# Side-chain replacements in a minibinder against a Nonomuraea UspA domain-containing protein

The target was a UspA domain-containing protein from Nonomuraea.

Target sequence: MPLLVVGYDRHPAAQSALRTAAELADRLRARLLVLHVVDLEDYPIDPDAADWEAWAERAVSAERASAEALLAAHRLPWSFQVDHGEPGRRLLELAARHDALMIVIGVVRHEWGAHLLTGSVAKQLTRHTDRPVLLVPEQHPL

Starting minibinder: MKIKYELKTGDDANELIQVIEEMPKDDSDDDVKVYVGDDDDDDFHFIYFESSSGDMLVLVVFVR

Predicted structure:
């Protein structure tokens, strides 16, 4: 069963990316691995502390709930993981570890100017990926 | 449209491109433009899926 790795937070572009990834996974009969990468500068707790996993889970519970709500209309297998550090690097590592078919991330629409990628995560993925990457702008609501 | 790109596994990327082209992008009809953008890297290409409203997906593919 193919695997899609999706970079996710509650930002509108990332929500659009998750919706798009779910639709694609349904058609490909794939599963999703949803990755949320926390920014350690937003957390005063030492990430090496013994309780960092519990802290991270509490801090990201809203992100998990949001992803679950978006995927509720789909009958595809999915899981949610959290990590810390640079999102692009973590996405590449996770995709390689699971031999993912592709990576999906959201991008801001004005990042398309002159066919150049300006987002740091998108730029890192396109320069270092060894698998397809789908870049999804924030989509117009129905 | 038929684009000859090879995935890292050696498989043809056209099925993936076709599935993405057929996905809904917005409320408009199936007026989706698919084209390949220029890039600075011989190993990767950008495939653009543009709807009539200007919404766009970009697929970055590895070329062997």
């Amino acid at each position: 069963m193919p695997l899609l790795v999706v970079g996710y937070d509650r930002h509108p572009a990332a929500q659009s990316a998750l919706r798009t990834a779910a639709e694609l996974a349904d058609r490909l009969r794939a599963r999703l691995l949803v990755l949320h990468v926390v920014d350690l500068e937003d957390y005063p707790i030492d990430p090496d502390a013994a309780d960092w996993e519990a802290w991270a889970e509490r801090a990201v519970s809203a992100e998990r709930a949001s992803a679950e709500a978006l995927l509720a209309a789909h009958r595809l297998p999915w899981s949610f993981q959290v990590d810390h550090g640079e999102p692009g690097r973590r996405l590449l590592e996770l995709a390689a570890r699971h031999d993912a078919l592709m990576i999906v991330i959201g991008v801001v629409r004005h990042e398309w100017g002159a066919h150049l990628l300006t987002g740091s995560v998108a730029k890192q993925l396109t320069r270092h990926t060894d698998r397809p990457v789908l870049l999804v702008p924030e989509q117009h609501p129905l | 449209m038929k684009i000859k790109y090879e995935l890292k596994t050696g498989d043809d990327a056209n099925e993936l491109i076709q599935v993405i082209e057929e996905m809904p992008k917005d409320d408009s009809d199936d007026d989706v433009k698919v084209y390949v953008g220029d890039d600075d890297d011989d190993d990767f290409h950008f495939i653009y899926f543009e709807s009539s409203s200007g919404d766009m997906l970009v697929l970055v593919v590895f070329v062997r």

All structures and binding outcomes described here came from computational prediction, and none was measured.

## L7->Q

L7->Q was computed to be neutral and was not kept. The binder's loop leucine had rested against target P132, whereas glutamine found no lasting partner, and neighboring binder K8 stopped packing against target D130. These loop contacts appeared dispensable.

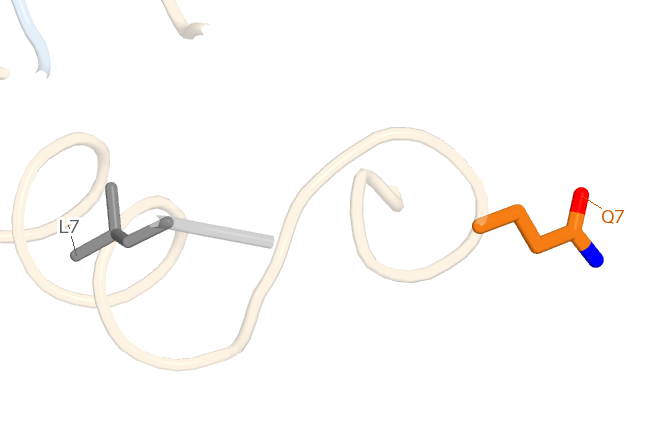
L7->Q with the old binder overlaid on the new pose, the old side chain gray and the new one orange; target residues, blue in close-ups, are too distant to be drawn here. Dashes in these pictures mark polar contacts in a single prediction; the discussion ignores those that don't recur across predictions.

## K8->D

K8->D also made no appreciable computed difference, and the starting design remained the running best. The binder's loop lysine had formed a salt bridge with target D130 while lying near the positive target R131. Aspartate only grazed D130. Losing the attraction may have been offset by removing the repulsion.

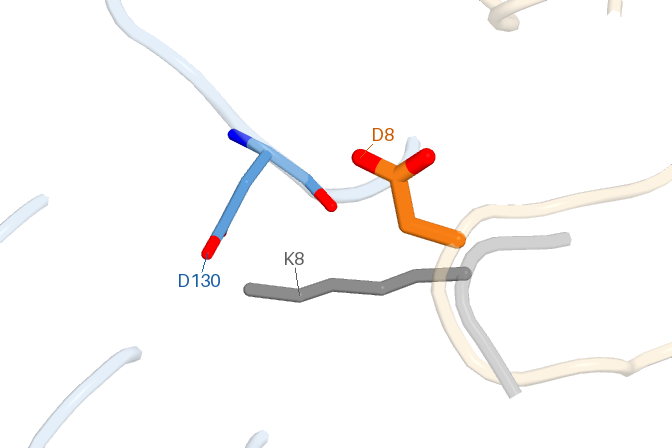
K8->D beside target D130.

## L59->I

L59->I was computed to be strongly unfavorable and was discarded. The leucine, in the binder's third strand, had lain against target L134, between binder residues that hydrogen-bonded to the target's backbone. With isoleucine, no reliable binding arrangement emerged. The side chains are equally large and hydrophobic, so the site probably discriminated by shape, as isoleucine branches closer to the backbone.

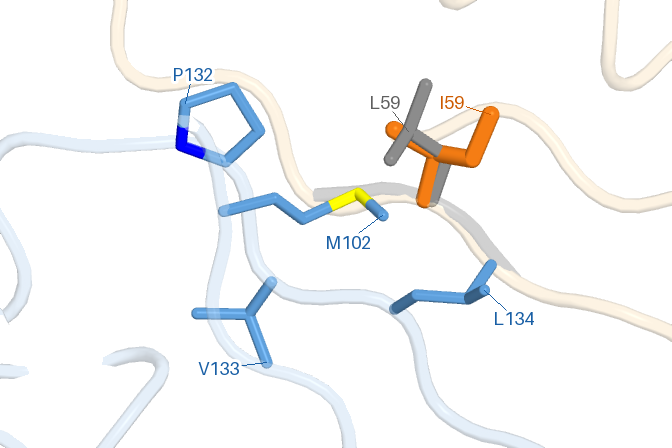
L59->I with target M102, P132, V133 and L134.

## L16->N + F46->V + D55->L

For L16->N + F46->V + D55->L, the computed effect was strongly unfavorable, and the variant was dropped. In the binder, helical L16 had contacted target L24, M102 and P132, second-strand F46 had covered target L117 and T126, and third-strand D55 had formed a salt bridge with target R109. The variant could not be placed with confidence. A polar asparagine in a hydrophobic patch was a plausible cause, but its effect was not isolated.

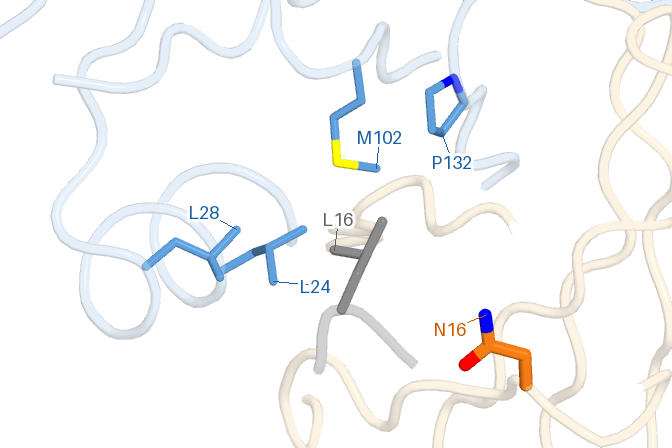
L16->N, overlaid on the earlier design's pose, with target L24, L28, M102 and P132.

## L7->P + K8->A + D27->R

L7->P + K8->A + D27->R was computed to be unfavorable and was set aside. The binder's L7 and K8 had engaged target P132 and D130, while its helical D27 had no regular partner. The new binding geometry was uncertain. Since positions 7 and 8 had each tolerated a change, proline's backbone constraint or the charge reversal at 27 may have been responsible.

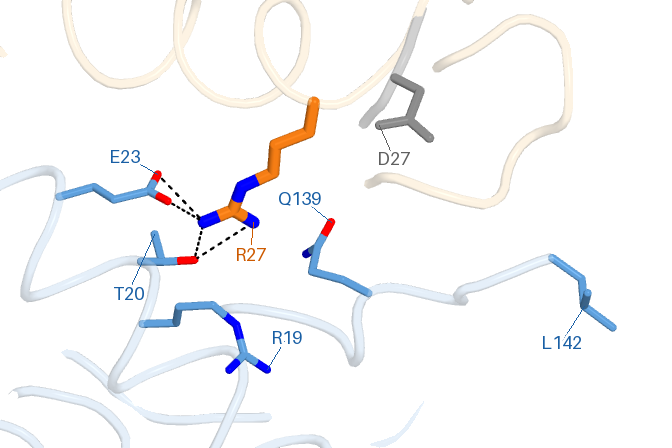
D27->R with target R19, T20, E23, Q139 and L142.

## F62->P

F62->P was computed to be favorable, and this variant became the running best. Phenylalanine, late in the binder's third strand, had made no persistent contact. Proline nestled against the target loop of T129, D130, R131 and P132. Binder F44 also gained contact with target R127, and binder V60 with target L135. The compact, rigid ring probably fitted the loop and helped seat the strand.

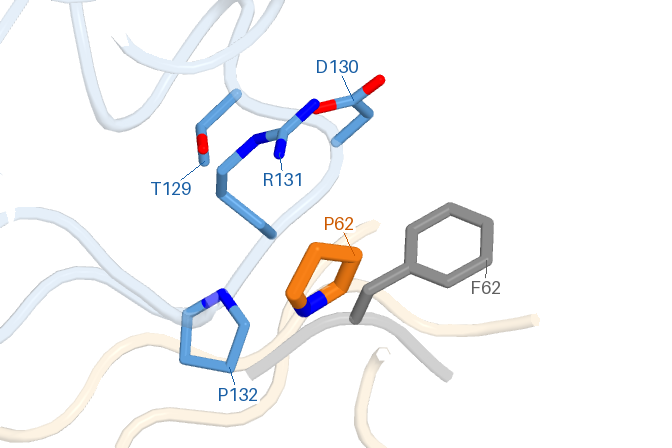
F62->P with target T129, D130, R131 and P132.

## D39->L

The computed effect of D39->L was neutral, so it was not retained. Neither side chain at this position in the binder's first strand engaged the target consistently, which may explain the indifference to charge. Elsewhere, binder K8 reached target D99 and binder L57 lost target T20.

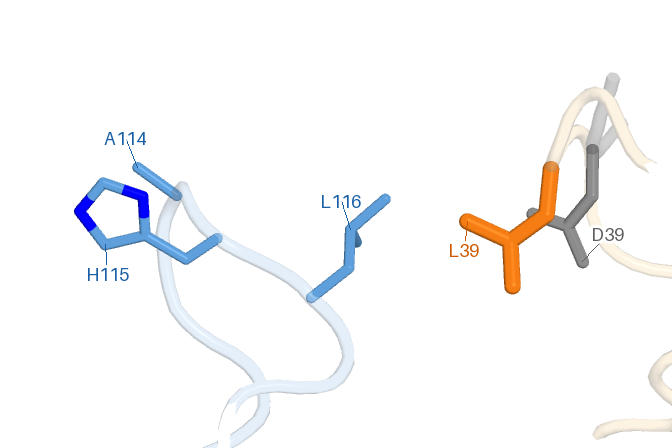
D39->L with target A114, H115 and L116.

## L16->R

L16->R was computed to be highly unfavorable, leaving the running best unchanged. The binder's helical leucine had sat against target M102 and P132, and with arginine no dependable complex was predicted. Burying a long, charged side chain on this nonpolar surface would be costly. Together with the earlier asparagine variant, this suggested that position 16 needed a hydrophobic residue.

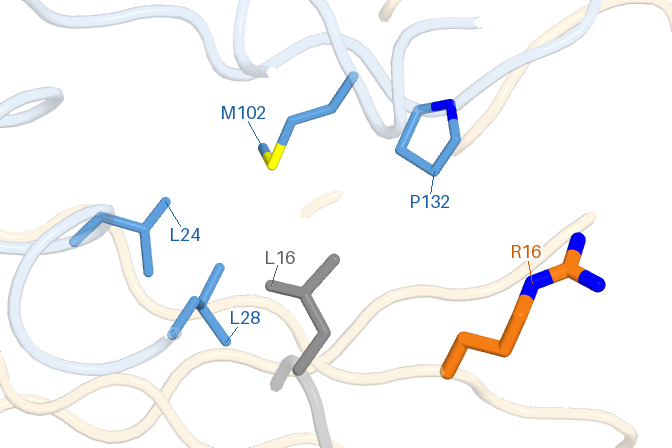
L16->R, overlaid on the earlier design's pose, with target L24, L28, M102 and P132.

## M23->Q + D39->K + D55->E

Combining M23->Q + D39->K + D55->E was computed to be strongly unfavorable, and none was kept. The binder's helical M23 had lain across target E23, L24 and R27. Binder D39 had no stable contact, and D55 by now only brushed target R109, Q139 and H140. The variant's placement was unresolved. Making the well-packed methionine polar was the likeliest cause, although it was not tested alone.

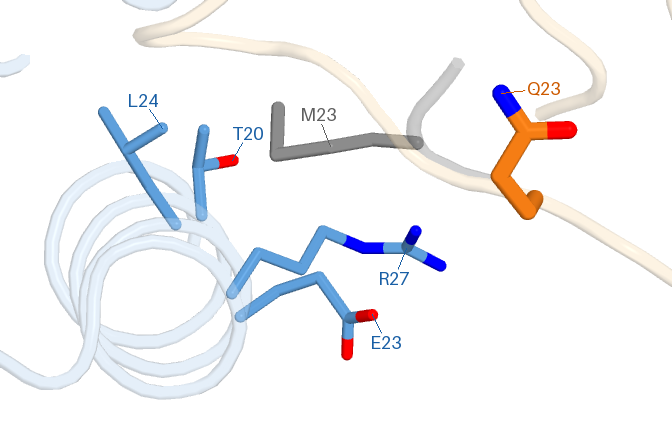
M23->Q, overlaid on the earlier design's pose, with target T20, E23, L24 and R27.

## G37->E + D42->N + F44->V

G37->E + D42->N + F44->V was computed to be favorable, and all three were carried forward. Binder position 37, in the first strand, stayed out of contact. In a binder loop, N42 settled against target T126 and R127, which aspartate had not engaged. In the second strand, F44 had covered target T126, R127 and T129, whereas valine only skimmed T126, and binder F46 gained contact with that threonine. The smaller valine may have made room for its neighbors, but credit could not be assigned.

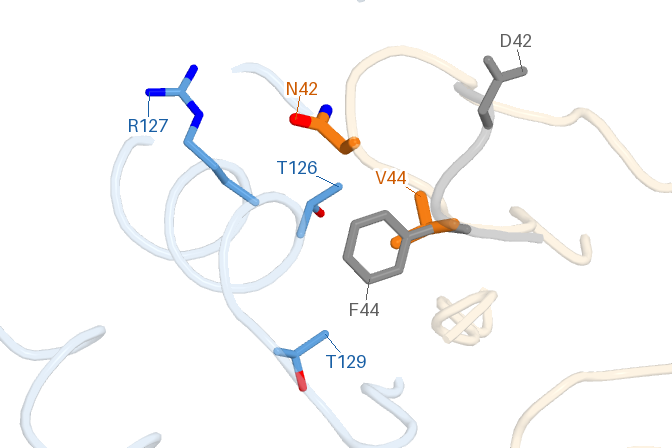
F44->V and D42->N with target T126, R127 and T129.

## P24->F

With P24->F, the computed change was favorable, giving a new running best. The proline in the binder's helix had lightly touched target E23 and R27, and phenylalanine made no sustained contact, so the benefit seemed indirect. Binder D26 gained a salt bridge with target R27 and binder V58 reached target L116, although binder D27 came near the like-charged target E23. Proline lacks a backbone amide hydrogen, and removing it may have made the helix more regular.

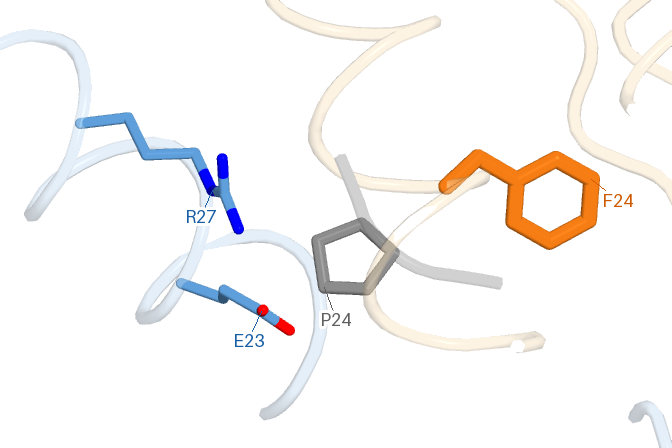
P24->F with target E23 and R27.

## F46->L + V60->F + P62->Q

F46->L + V60->F + P62->Q was computed to be unfavorable and was not adopted. At binder position 46, leucine lost phenylalanine's contacts with target L117 and T126. Binder F60 preserved valine's packing against target T126 and L135 and its backbone hydrogen bond to target V133. Binder Q62 only grazed target T129, D130 and R131, where proline had fitted closely. Binder N42 also lost target T126, and binder V58 lost target L116. The interface seemed to loosen at several points.

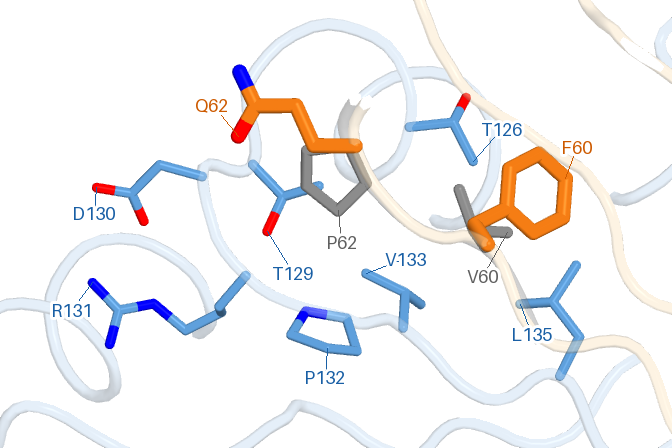
V60->F and P62->Q with target T126, T129, D130, R131, P132, V133 and L135.

## D27->V + V60->I

The pair D27->V + V60->I was computed to be favorable and entered the running best. In the binder's helix, valine replaced a like-charge approach to target E23 with a packing contact. In the third strand, isoleucine kept valine's interactions and added packing against target V133. Binder Y5 gained a hydrogen bond to the target D130 backbone and contact with target P132. Binder L7 reached target L101, while binder V19 lost target R27. Charge relief and fuller packing could each have helped.

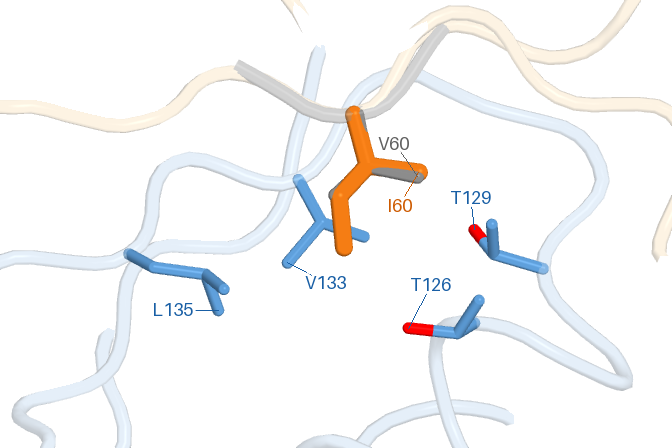
V60->I with target T126, T129, V133 and L135.

## T9->I + I20->V + M56->L

T9->I + I20->V + M56->L came out neutral in the computation and was not kept. The binder's loop position 9 lost target P2, its helical position 20 retained target L24, and its third-strand position 56 shifted from target W112 to R109. The recently gained contacts of binder Y5 and L7 disappeared, suggesting that they contributed little.

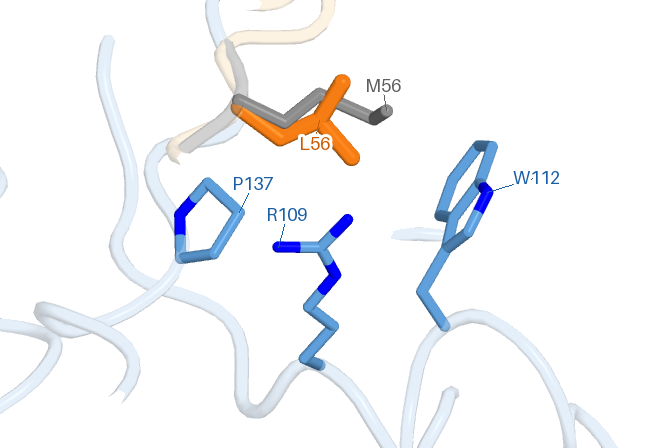
M56->L with target R109, W112 and P137.

## F46->K + I60->L

F46->K + I60->L was computed to be neither favorable nor unfavorable, so the running best stood. Binder K46 only brushed target T126 and lost phenylalanine's contact with target L117, while binder L60 reproduced isoleucine's interactions. Binder V27 gained target L142, but binder L16 lost target L28, and binder M23 lost target T20 and L24. An aromatic ring at 46 appeared unnecessary here, which weakened its loss as an explanation for earlier outcomes.

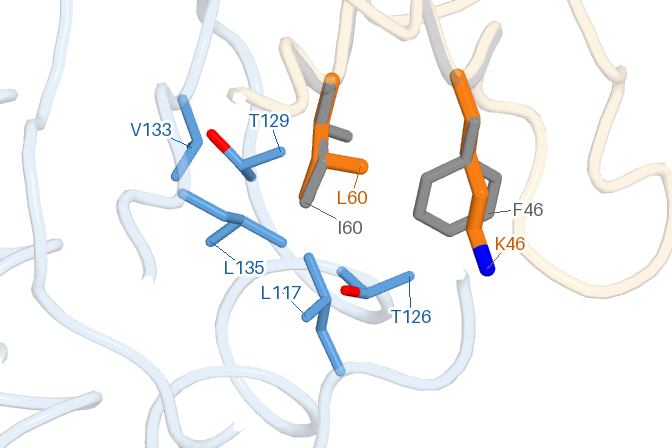
I60->L and F46->K with target L117, T126, T129, V133 and L135.

## L7->M + Y48->T + I60->F

The computed result for L7->M + Y48->T + I60->F was unfavorable, and the variant was dropped. Binder M7 retained target L101 and P132, and second-strand position 48 lost only a glancing contact with target G113. Binder F60 kept target T126 and the backbone hydrogen bond, but no longer packed against target V133 or L135. Binder D55 gained target Q139 and H140, while binder K8, T9 and L16 lost target D99, P2 and L28, respectively. Both variants containing F60 had been unfavorable, hinting that the ring was too bulky, though neither isolated it.

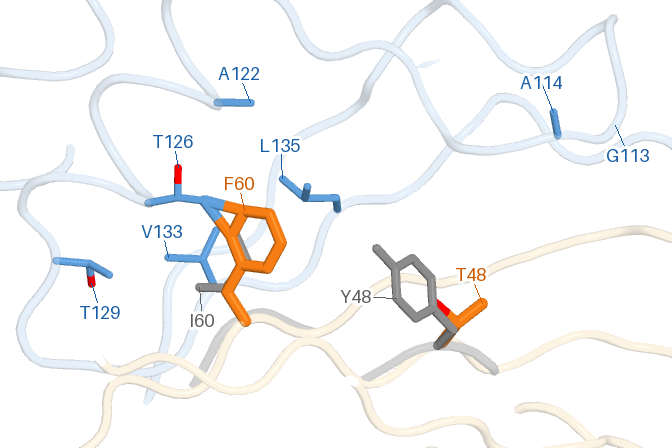
I60->F and Y48->T with target G113, A114, A122, T126, T129, V133 and L135.

## D43->G

D43->G was computed to be neutral and was not carried forward. This position in the binder's second strand had no regular target partner with either residue. New contacts of binder V27 with target L142 and binder D55 with target Q139 brought no evident benefit.

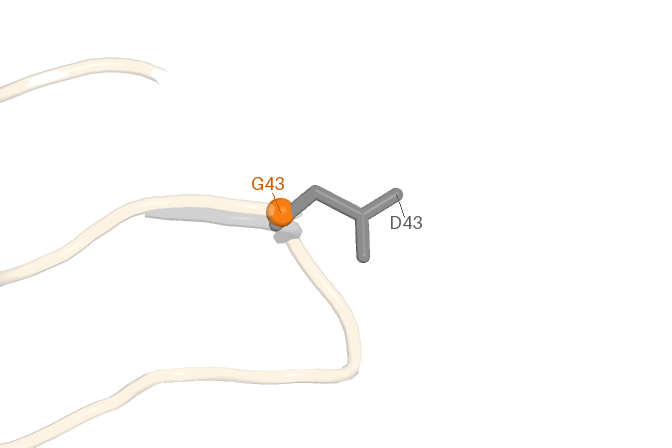
D43->G, with no target residue near enough to be drawn.

## F24->I + E37->Y + P62->M

For F24->I + E37->Y + P62->M, the computed outcome was unfavorable, and the running best was retained. Binder position 24 lost a faint contact with target Q139, and the previously unengaged position 37 reached target H115. Binder M62 kept proline's contacts with target D130 and R131 but lost T129. Binder K8 exchanged target D99 for a salt bridge with D130, binder D26 and L57 gained packing against target R27 and L134, respectively, and binder Y5 disengaged. Losing proline's rigidity may have outweighed the gains, but that replacement was not isolated.

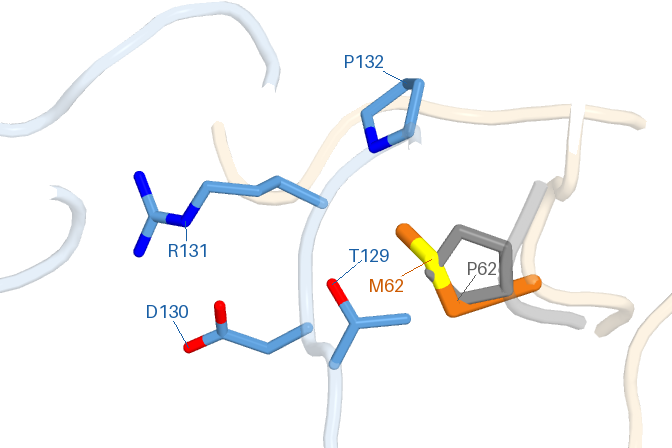
P62->M with target T129, D130, R131 and P132.

## A13->S

A13->S had a neutral computed effect and was not retained. Neither residue at this position in the binder's helix engaged the target persistently. Binder Y5 again lost target D130 and P132, and binder L7 lost target L101, without evident cost.

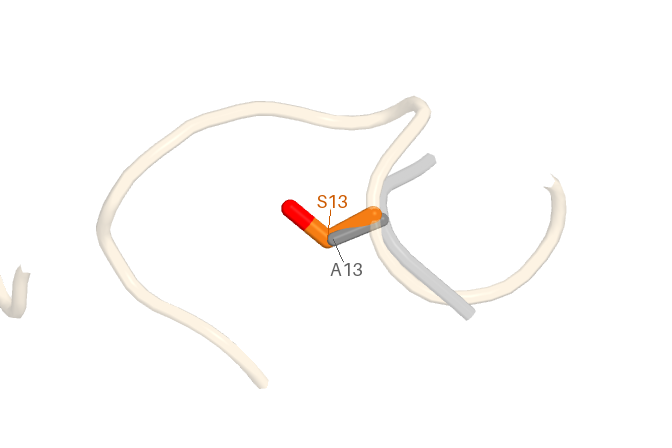
A13->S, with no target residue near enough to be drawn.

## The final design and the target's preferences

The best design overall carried P24->F + D27->V + G37->E + D42->N + F44->V + V60->I + F62->P. It was computed to be much more favorable than the start, with a confidently predicted interface.

Final minibinder: MKIKYELKTGDDANELIQVIEEMFKDVSDDDVKVYVEDDDDNDVHFIYFESSSGDMLVLIVPVR

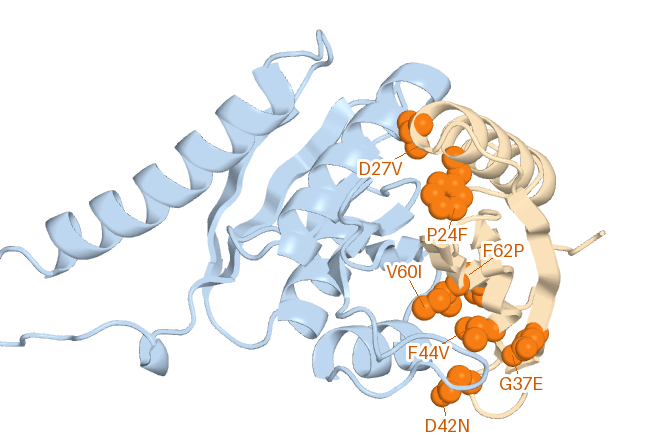
The final complex, with the target pale blue, the binder pale orange and side chains that differ from the start shown as orange spheres.

The predictions favored a binder strand paired with the target's, through backbone hydrogen bonds from binder V58 to target L135 and from binder I60 to target V133. Hydrophobic side chains lined this strand, with binder L57 against target T20 and V136 and binder L59 against target L134. Position 59 preferred leucine even over its isomer. Position 60 accommodated valine, isoleucine or leucine, and proline at 62 suited the target loop from T129 to R131.

Along the binder's helix, the predictions favored nonpolar L16, V19, I20 and M23 against the surface around target L24, L28 and M102. They also favored phenylalanine over proline at binder position 24. A salt bridge from binder D26 to target R27, an uncharged binder V27 beside target E23, and binder N42 against target T126 and R127 all accompanied gains, though none was tested alone. Binder position 46 and the contacts of the early loop appeared more forgiving.

The clearest replacements to avoid, by these predictions, were arginine at binder position 16 and isoleucine at 59. Evidence from combined replacements also argued, less firmly, against polar residues at 16 or 23, phenylalanine at 60 and giving up the proline at 62.